# Antibody design against a Halobacteriales winged helix-turn-helix protein

This site on a winged helix-turn-helix domain-containing protein from Halobacteriales mixes nonpolar side chains with acidic and basic ones. An antibody Fv has to cover the nonpolar surface without stripping water from charges that it leaves unpaired. All structures and binding effects described here are computed, not measured.

Target sequence: MSERQPAEWMCNLDERIMELLKREGWATARHIERTMRMNASKGRSYERLRMLTYAGLVAPIFEDSTMYELTREGQMYLAGELDAQHQPRPNPQAV

Starting Fv, numbered sequentially along each chain: VH: EVQLVQSGAEVKKPGSSVKVSCKASGYSFRIHSMHWVRQAPGQGLEWIGYILAIIDLRKYAQKFQGRVTLTSDKSTSTAYMELSSLRSEDTAVYYCARVRPTEGYMAVWGQGTTVTVSS VL: DIQMTQSPSSLSASVGDRVTITCRASEHVGNFVSWYQQKPGKVPKLLIYNANSLYEGVPSRFSGSGSGTDFTLTISSLQPEDVATYYCQHDLFMVYTFGQGTRLEIK

The two are predicted to dock like this:
Amino acid sequence: MSERQPAEWMCNLDERIMELLKREGWATARHIERTMRMNASKGRSYERLRMLTYAGLVAPIFEDSTMYELTREGQMYLAGELDAQHQPRPNPQAV
Amino acid sequence: EVQLVQSGAEVKKPGSSVKVSCKASGYSFRIHSMHWVRQAPGQGLEWIGYILAIIDLRKYAQKFQGRVTLTSDKSTSTAYMELSSLRSEDTAVYYCARVRPTEGYMAVWGQGTTVTVSS
Amino acid sequence: DIQMTQSPSSLSASVGDRVTITCRASEHVGNFVSWYQQKPGKVPKLLIYNANSLYEGVPSRFSGSGSGTDFTLTISSLQPEDVATYYCQHDLFMVYTFGQGTRLEIK
Repeated sequence: MSERQPAEWMCNLDERIMELLKREGWATARHIERTMRMNASKGRSYERLRMLTYAGLVAPIFEDSTMYELTREGQMYLAGELDAQHQPRPNPQAV
Repeated sequence: EVQLVQSGAEVKKPGSSVKVSCKASGYSFRIHSMHWVRQAPGQGLEWIGYILAIIDLRKYAQKFQGRVTLTSDKSTSTAYMELSSLRSEDTAVYYCARVRPTEGYMAVWGQGTTVTVSS
Repeated sequence: DIQMTQSPSSLSASVGDRVTITCRASEHVGNFVSWYQQKPGKVPKLLIYNANSLYEGVPSRFSGSGSGTDFTLTISSLQPEDVATYYCQHDLFMVYTFGQGTRLEIK
């Protein structure tokens, strides 16, 4: 049973990242790499964070660091209160 | 104090390009997205797109995809909007507005730049 | 893209009247709707964000309501300085669309 409605381009790591952000408030790609038990290298985590930022689900919060937090949309998505299915796939090369 | 100051009015011929600047002060330029919105004479507001400087991220409204380029210069805290292949219907006032992505709303606007496209 | 359709396109009302302007989204946008006021010759000014939150410095006669697809801006007692065009706008998933605007005049 799942109340979440992900877009087709979203993957399991995206869900784990947003859950971490909800639990801890904010994180860096390095913190995600250290914490996750799946393929979450710093580079991979940064790539996912950029795609989630493009989709409006997370946002950077401090100028001097690459810390991210959930947006309003990200929080509602995790709660199953927001449908992300129609979100267009971010173009990684344009991003 | 937060301020957005835009470049001056432009008169352009059809088929040319225009580049409007928006200089920001009084806030953290890199973590706010800079949005561009235009308003043709007697018409409503029309969103163009944004740039988020800290991660060099851009998004464009579908109508403008392929004709608009948003850039920024972090050292001068200045955002730029370039619109190519100008037509008479691109005559409008062009605004920049800053947004904090976690908030979404446009509370701070530039003064507007009038672009007139005429032959 | 999600469309925002405002009603009415224009209206006239008397000072003291209760004024209601509506906005309908073509798809569910949650509560991620803002309302703006634009007086002639001026830049747009934020009134309401997140559907029903009053922005700092905005008179309390302005209020917003709604969620999902149907949204309303209300002016409880119209004042002469409220002559303006009003726009709704969604920002869902960092995609922005404005309604076409509602011109408000005083009789």

Initially, the heavy chain covers target Thr53, Tyr54 and the stretch from Pro60 to Glu63, while the light chain meets target Arg72, Glu73, Met76 and Leu82. Each mutant is compared with the template, the best design so far.

## 1. Light-chain G30V

Light-chain G30V increases predicted affinity. Glycine makes no lasting contact, whereas valine rests against target Met76. The added nonpolar contact probably outweighs the one lost between light-chain Phe93 and target Ala55. This mutant becomes the template.

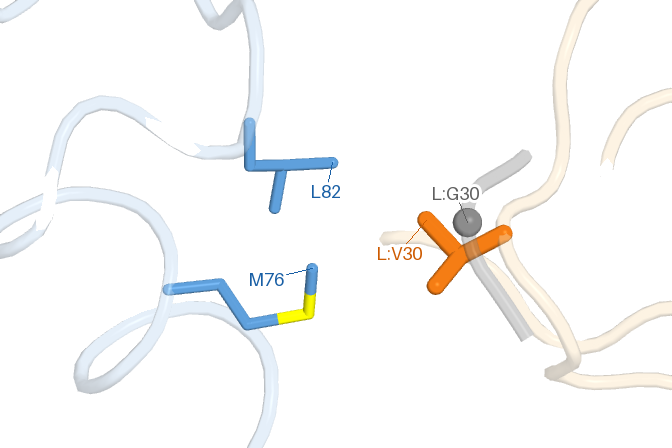
Light-chain G30V is shown with the old residue in gray, the new in orange, and target Met76 and Leu82 in blue. Here and below, any dashes link polar atoms that lie close in one sampled model; the text goes by what most predictions agree on, which may be fewer bonds.

## 2. Heavy-chain R30I, Y50F, I55F; light-chain D91E

Heavy-chain R30I, Y50F and I55F with light-chain D91E bring a large predicted loss. In the template, heavy-chain Arg30 meets target Glu63, heavy-chain Tyr50 and Ile55 lie by target Thr53, and light-chain Asp91 forms a salt bridge with target Arg72. The mutant cannot be placed reliably, so the cause remains unresolved.

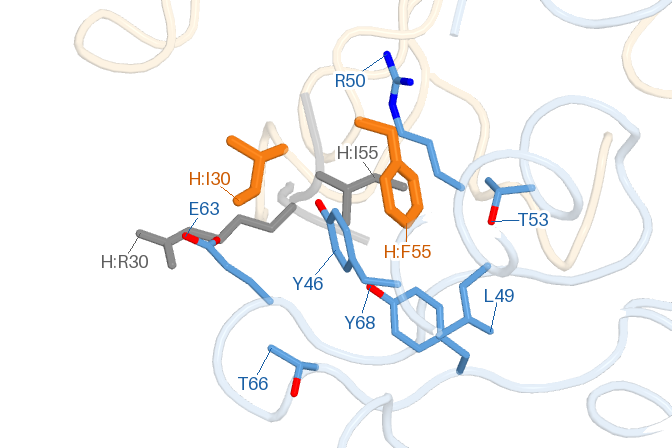
Heavy-chain I55F and R30I appear with target Arg50, Thr53 and Glu63.

## 3. Heavy-chain S28D, I55L; light-chain L92F, F93Y

Predicted affinity decreases sharply with heavy-chain S28D and I55L plus light-chain L92F and F93Y. The template's light-chain Leu92 and Phe93 both touch target Leu82, and the phenylalanine also reaches target Leu57, Glu73, Ala84 and Gln87. Larger side chains may crowd this patch, but no dependable complex emerges, and the heavy-chain mutations could also be responsible.

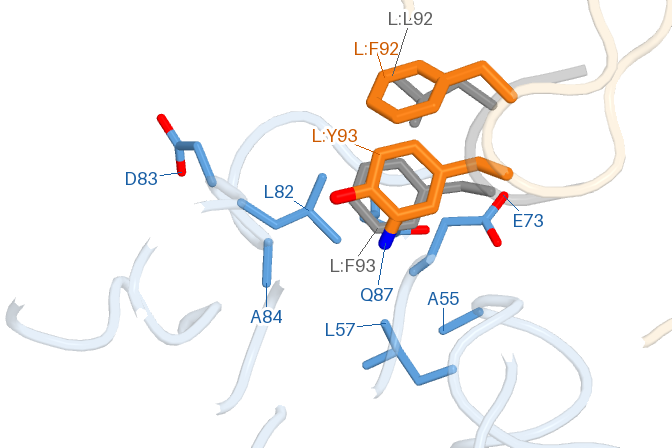
Light-chain F93Y and L92F are drawn with target Leu57, Glu73 and Leu82.

## 4. Heavy-chain R100L

Heavy-chain R100L leaves predicted affinity about the same. Arginine only grazes target Ile61 and Glu69 in the template, and leucine makes no persistent contact, so little seems to be at stake. The template keeps arginine.

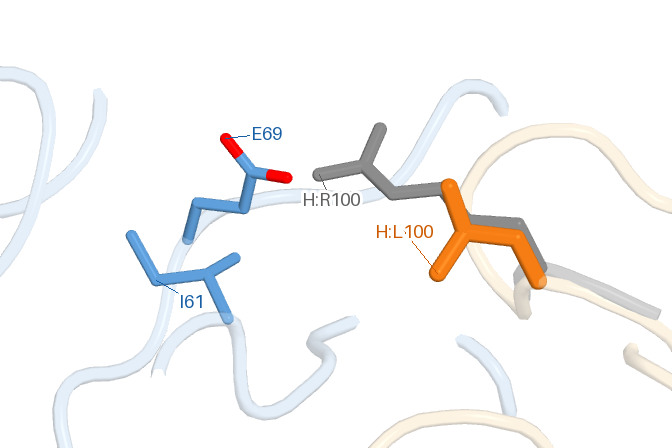
Heavy-chain R100L is shown with target Ile61 and Glu69.

## 5. Heavy-chain I54S, L57Q, P101D, T102K

The mutant carrying heavy-chain I54S, L57Q, P101D and T102K underperforms in silico. The antibody shifts, and the new lysine pairs with target Glu24. Meanwhile, heavy-chain positions 52 and 54 release target Pro60, and heavy-chain position 57 leaves target Thr53 and Tyr54. The new salt bridge apparently cannot replace that packing.

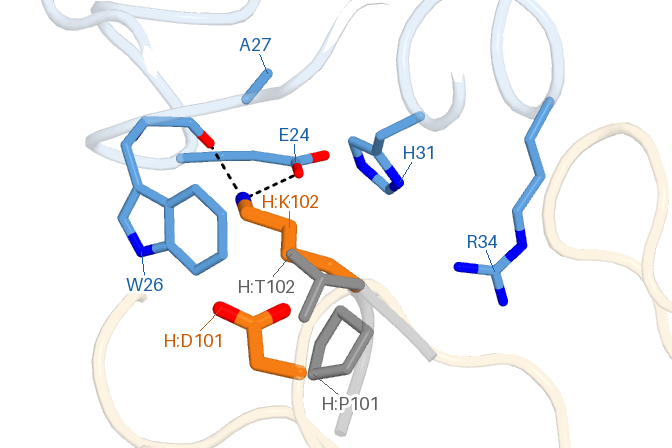
Heavy-chain T102K and P101D appear with target Glu24, Trp26 and Arg34, with the old binder overlaid on the new pose.

## 6. Heavy-chain L52G

Heavy-chain L52G is predicted to diminish binding greatly. Leucine sits against target Pro60, and without it no reliable binding arrangement is found. Glycine removes nonpolar surface and frees the backbone, and either effect could explain the loss.

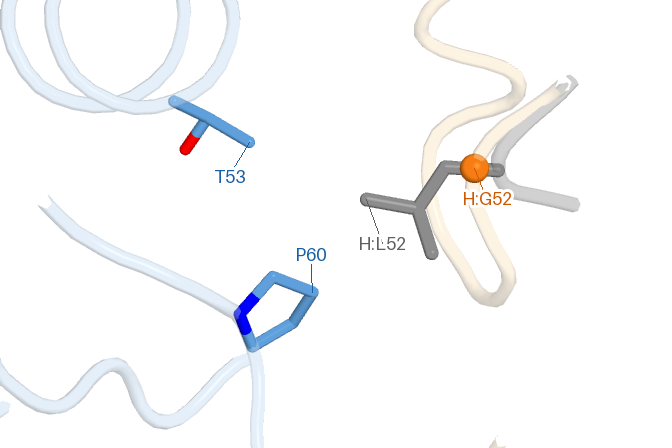
Heavy-chain L52G is laid onto the earlier pose beside target Thr53 and Pro60.

## 7. Heavy-chain P101Y

With heavy-chain P101Y, predicted affinity is essentially unchanged. Tyrosine keeps proline's contact with target Ala59, reaches target Pro60 and hydrogen-bonds to the backbone of target Thr53. However, heavy-chain Ile54 and Thr102 lose target Pro60 and Glu69, respectively. Gains and losses seem to cancel, and the mutation is not kept.

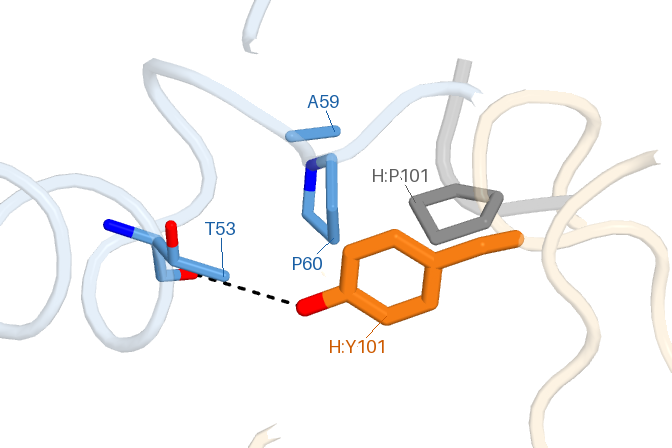
Heavy-chain P101Y is drawn with target Thr53, Ala59 and Pro60.

## 8. Light-chain V30A, N31D, D91N, V95I

Light-chain V30A, N31D, D91N and V95I together yield a predicted gain. The salt bridge to target Arg72 moves from light-chain position 91 to 31, and the neutral asparagine plausibly relieves repulsion from target Glu73. Light-chain Ile95 adds contact with target Pro88, while light-chain Ala30 retains only a faint touch on target Met76. No single mutation can take the credit, and all four enter the template.

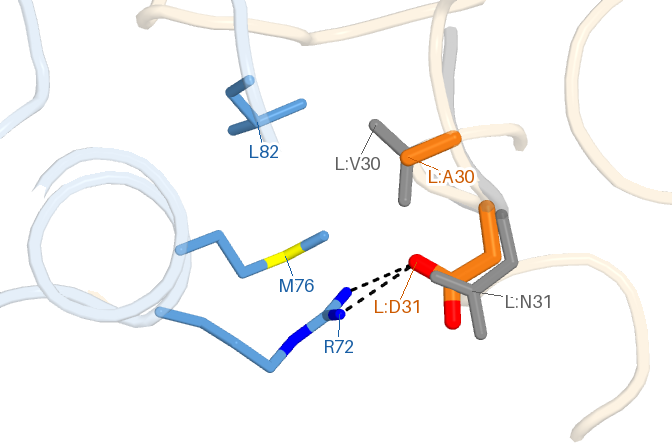
Light-chain V30A and N31D appear with target Arg72, Met76 and Leu82.

## 9. Heavy-chain L57Y

Predicted affinity is far lower with heavy-chain L57Y. Leucine lies against target Thr53, Tyr54 and Val95. Tyrosine gives up the threonine but hydrogen-bonds to the backbone of target Arg50, while light-chain Phe93 loses its packing against target Glu73. The larger ring may disturb how the Fv sits, although the contacts hardly explain so large a loss.

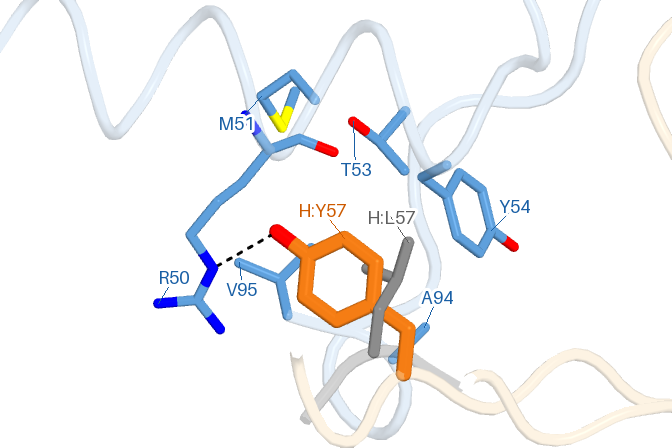
Heavy-chain L57Y is shown with target Arg50, Thr53, Tyr54 and Val95.

## 10. Heavy-chain M34I; light-chain A30V, D31N, I95V

Combining heavy-chain M34I with light-chain A30V, D31N and I95V decreases predicted affinity. Packing against target Met76 returns, but the contact with target Pro88 disappears and the salt bridge to target Arg72 becomes a hydrogen bond. Neither light-chain position 31 nor 91 is now acidic, which may contribute. Heavy-chain position 34 has no stable target contact before or after.

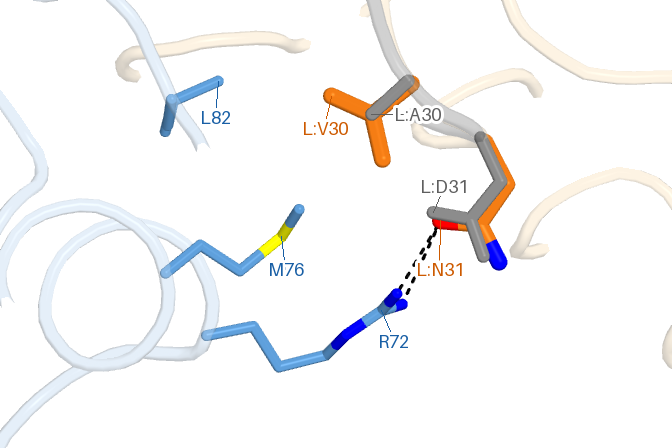
Light-chain A30V and D31N are drawn with target Arg72, Met76 and Leu82.

## 11. Heavy-chain I31V, L57I; light-chain D31N, N91D

Heavy-chain I31V and L57I with light-chain D31N and N91D roughly match the template in silico. The salt bridge to target Arg72 returns to light-chain position 91, again near target Glu73. Heavy-chain Ile57 still covers target Thr53 and Tyr54, and heavy-chain Val31 adds a backbone hydrogen bond to target Ile61. These contacts may offset the renewed repulsion. The template is unchanged.

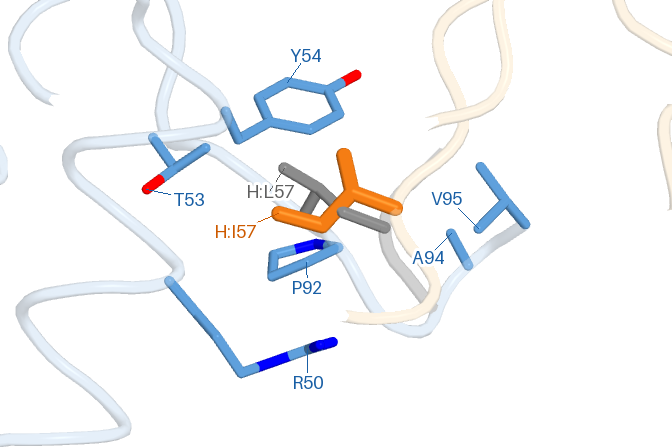
Heavy-chain L57I appears with target Arg50, Thr53, Tyr54 and Pro92.

## 12. Heavy-chain F29L, D56L; light-chain F32Y, L92I

A large predicted loss follows heavy-chain F29L and D56L with light-chain F32Y and L92I. Light-chain position 32 loses target Met76, light-chain Ile92 only skims target Leu82, and light-chain Phe93 loses packing against target Glu73 and Asp83. New hydrogen bonds and a salt bridge from heavy-chain Arg30 to target Glu69 apparently fail to compensate.

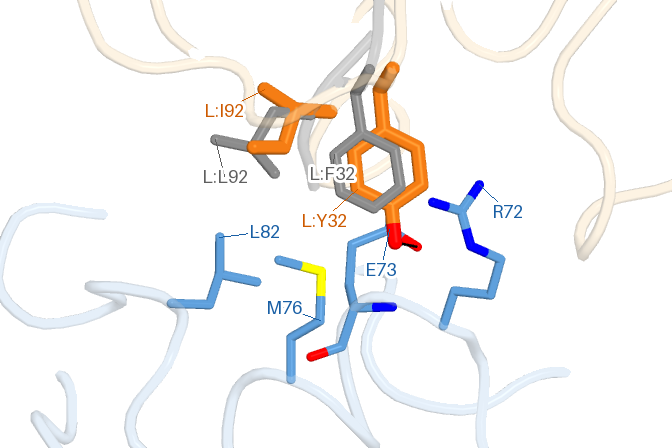
Light-chain F32Y and L92I are shown with target Arg72, Glu73, Met76 and Leu82.

## 13. Heavy-chain I55E

Heavy-chain I55E is predicted to diminish binding. Glutamate gives up isoleucine's contact with target Thr53 but forms a salt bridge with target Arg50 and hydrogen bonds with target Tyr46 and Tyr68. Removing water from the carboxylate may cost more than these bonds return.

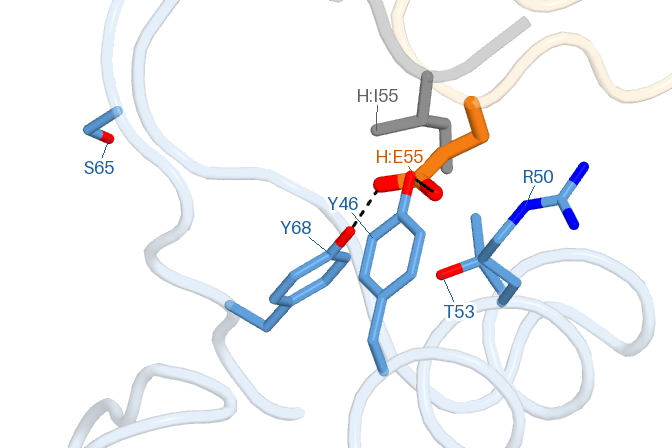
Heavy-chain I55E is drawn with target Tyr46, Arg50, Thr53 and Tyr68.

## 14. Light-chain L92P

Light-chain L92P underperforms by a wide margin in silico. Contact with target Leu82 is lost and the antibody shifts, separating heavy-chain Leu52 from target Pro60 and heavy-chain Leu57 from target Thr53. Proline's restricted backbone may reshape the loop enough to affect both chains.

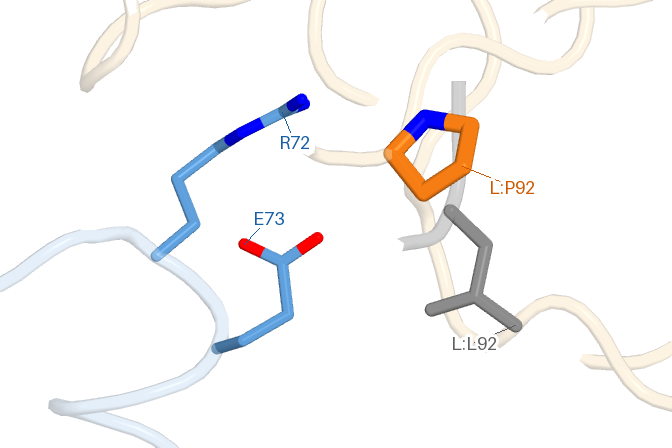
Light-chain L92P appears with target Arg72 and Glu73, with the old binder overlaid on the new pose.

## 15. Heavy-chain R30E

Predicted affinity holds about level with heavy-chain R30E. Arginine only brushes target Glu63, and glutamate rests against it despite their like charges. Water may screen the repulsion, or a new hydrogen bond from heavy-chain Arg100 to target Ile61 may offset it. The mutation is not kept.

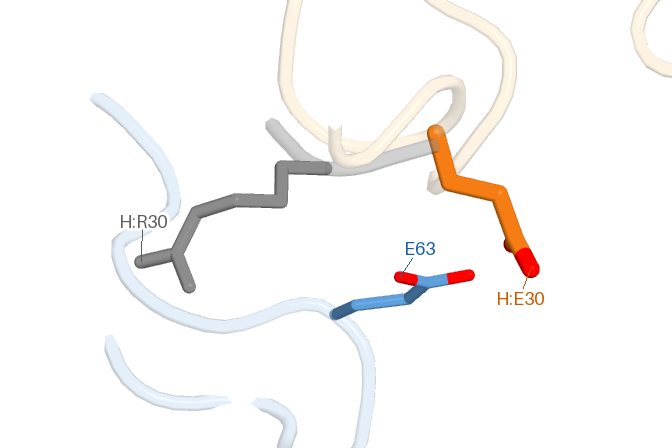
Heavy-chain R30E is shown with target Glu63, with the old binder overlaid on the new pose.

## 16. Light-chain L92R

Light-chain L92R decreases predicted affinity steeply. Leucine contacts target Leu82, whereas the mutant has no trustworthy placement. A long, charged side chain is probably a poor partner for this nonpolar spot.

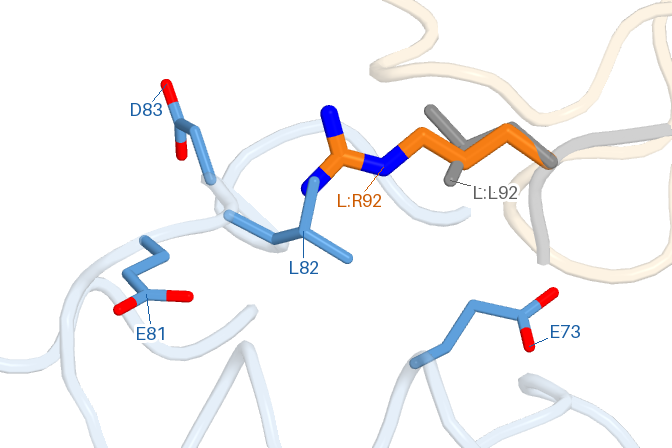
Light-chain L92R is laid onto the earlier pose beside target Glu73, Glu81, Leu82 and Asp83.

## The final design and the target's preferences

Mutant 8 is the best design, with far higher predicted affinity than the starting Fv and a confidently modelled interface. Its net mutations are light-chain G30A, N31D, D91N and V95I.

Final Fv: VH: EVQLVQSGAEVKKPGSSVKVSCKASGYSFRIHSMHWVRQAPGQGLEWIGYILAIIDLRKYAQKFQGRVTLTSDKSTSTAYMELSSLRSEDTAVYYCARVRPTEGYMAVWGQGTTVTVSS VL: DIQMTQSPSSLSASVGDRVTITCRASEHVADFVSWYQQKPGKVPKLLIYNANSLYEGVPSRFSGSGSGTDFTLTISSLQPEDVATYYCQHNLFMIYTFGQGTRLEIK

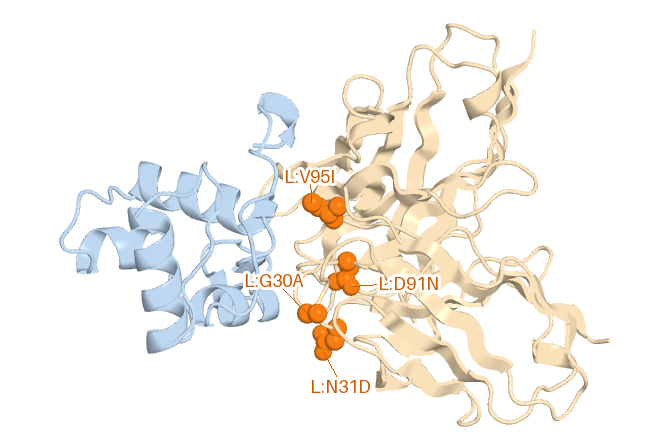
The final complex shows the target in pale blue, the binder in pale orange, and side chains that differ from the start as orange spheres.

The predictions favor two largely nonpolar contact regions. Aliphatic heavy-chain Leu52, Ile54, Ile55 and Leu57 cover target Pro60, Thr53 and Tyr54. Light-chain Phe32, Leu92 and Phe93 cover the surface around target Met76 and Leu82, with light-chain Ile95 reaching target Pro88. They also favor an aspartate for target Arg72. The best design places it at light-chain position 31 and keeps light-chain position 91 neutral, although this evidence comes from combined mutations.

Heavy-chain positions 30, 100 and 101 each tolerate the single mutation tried. The predictions argue against glycine at heavy-chain position 52, glutamate at 55 and tyrosine at 57, and against proline or arginine at light-chain position 92. Overall, they favor preserving nonpolar packing over trading it for extra polar bonds.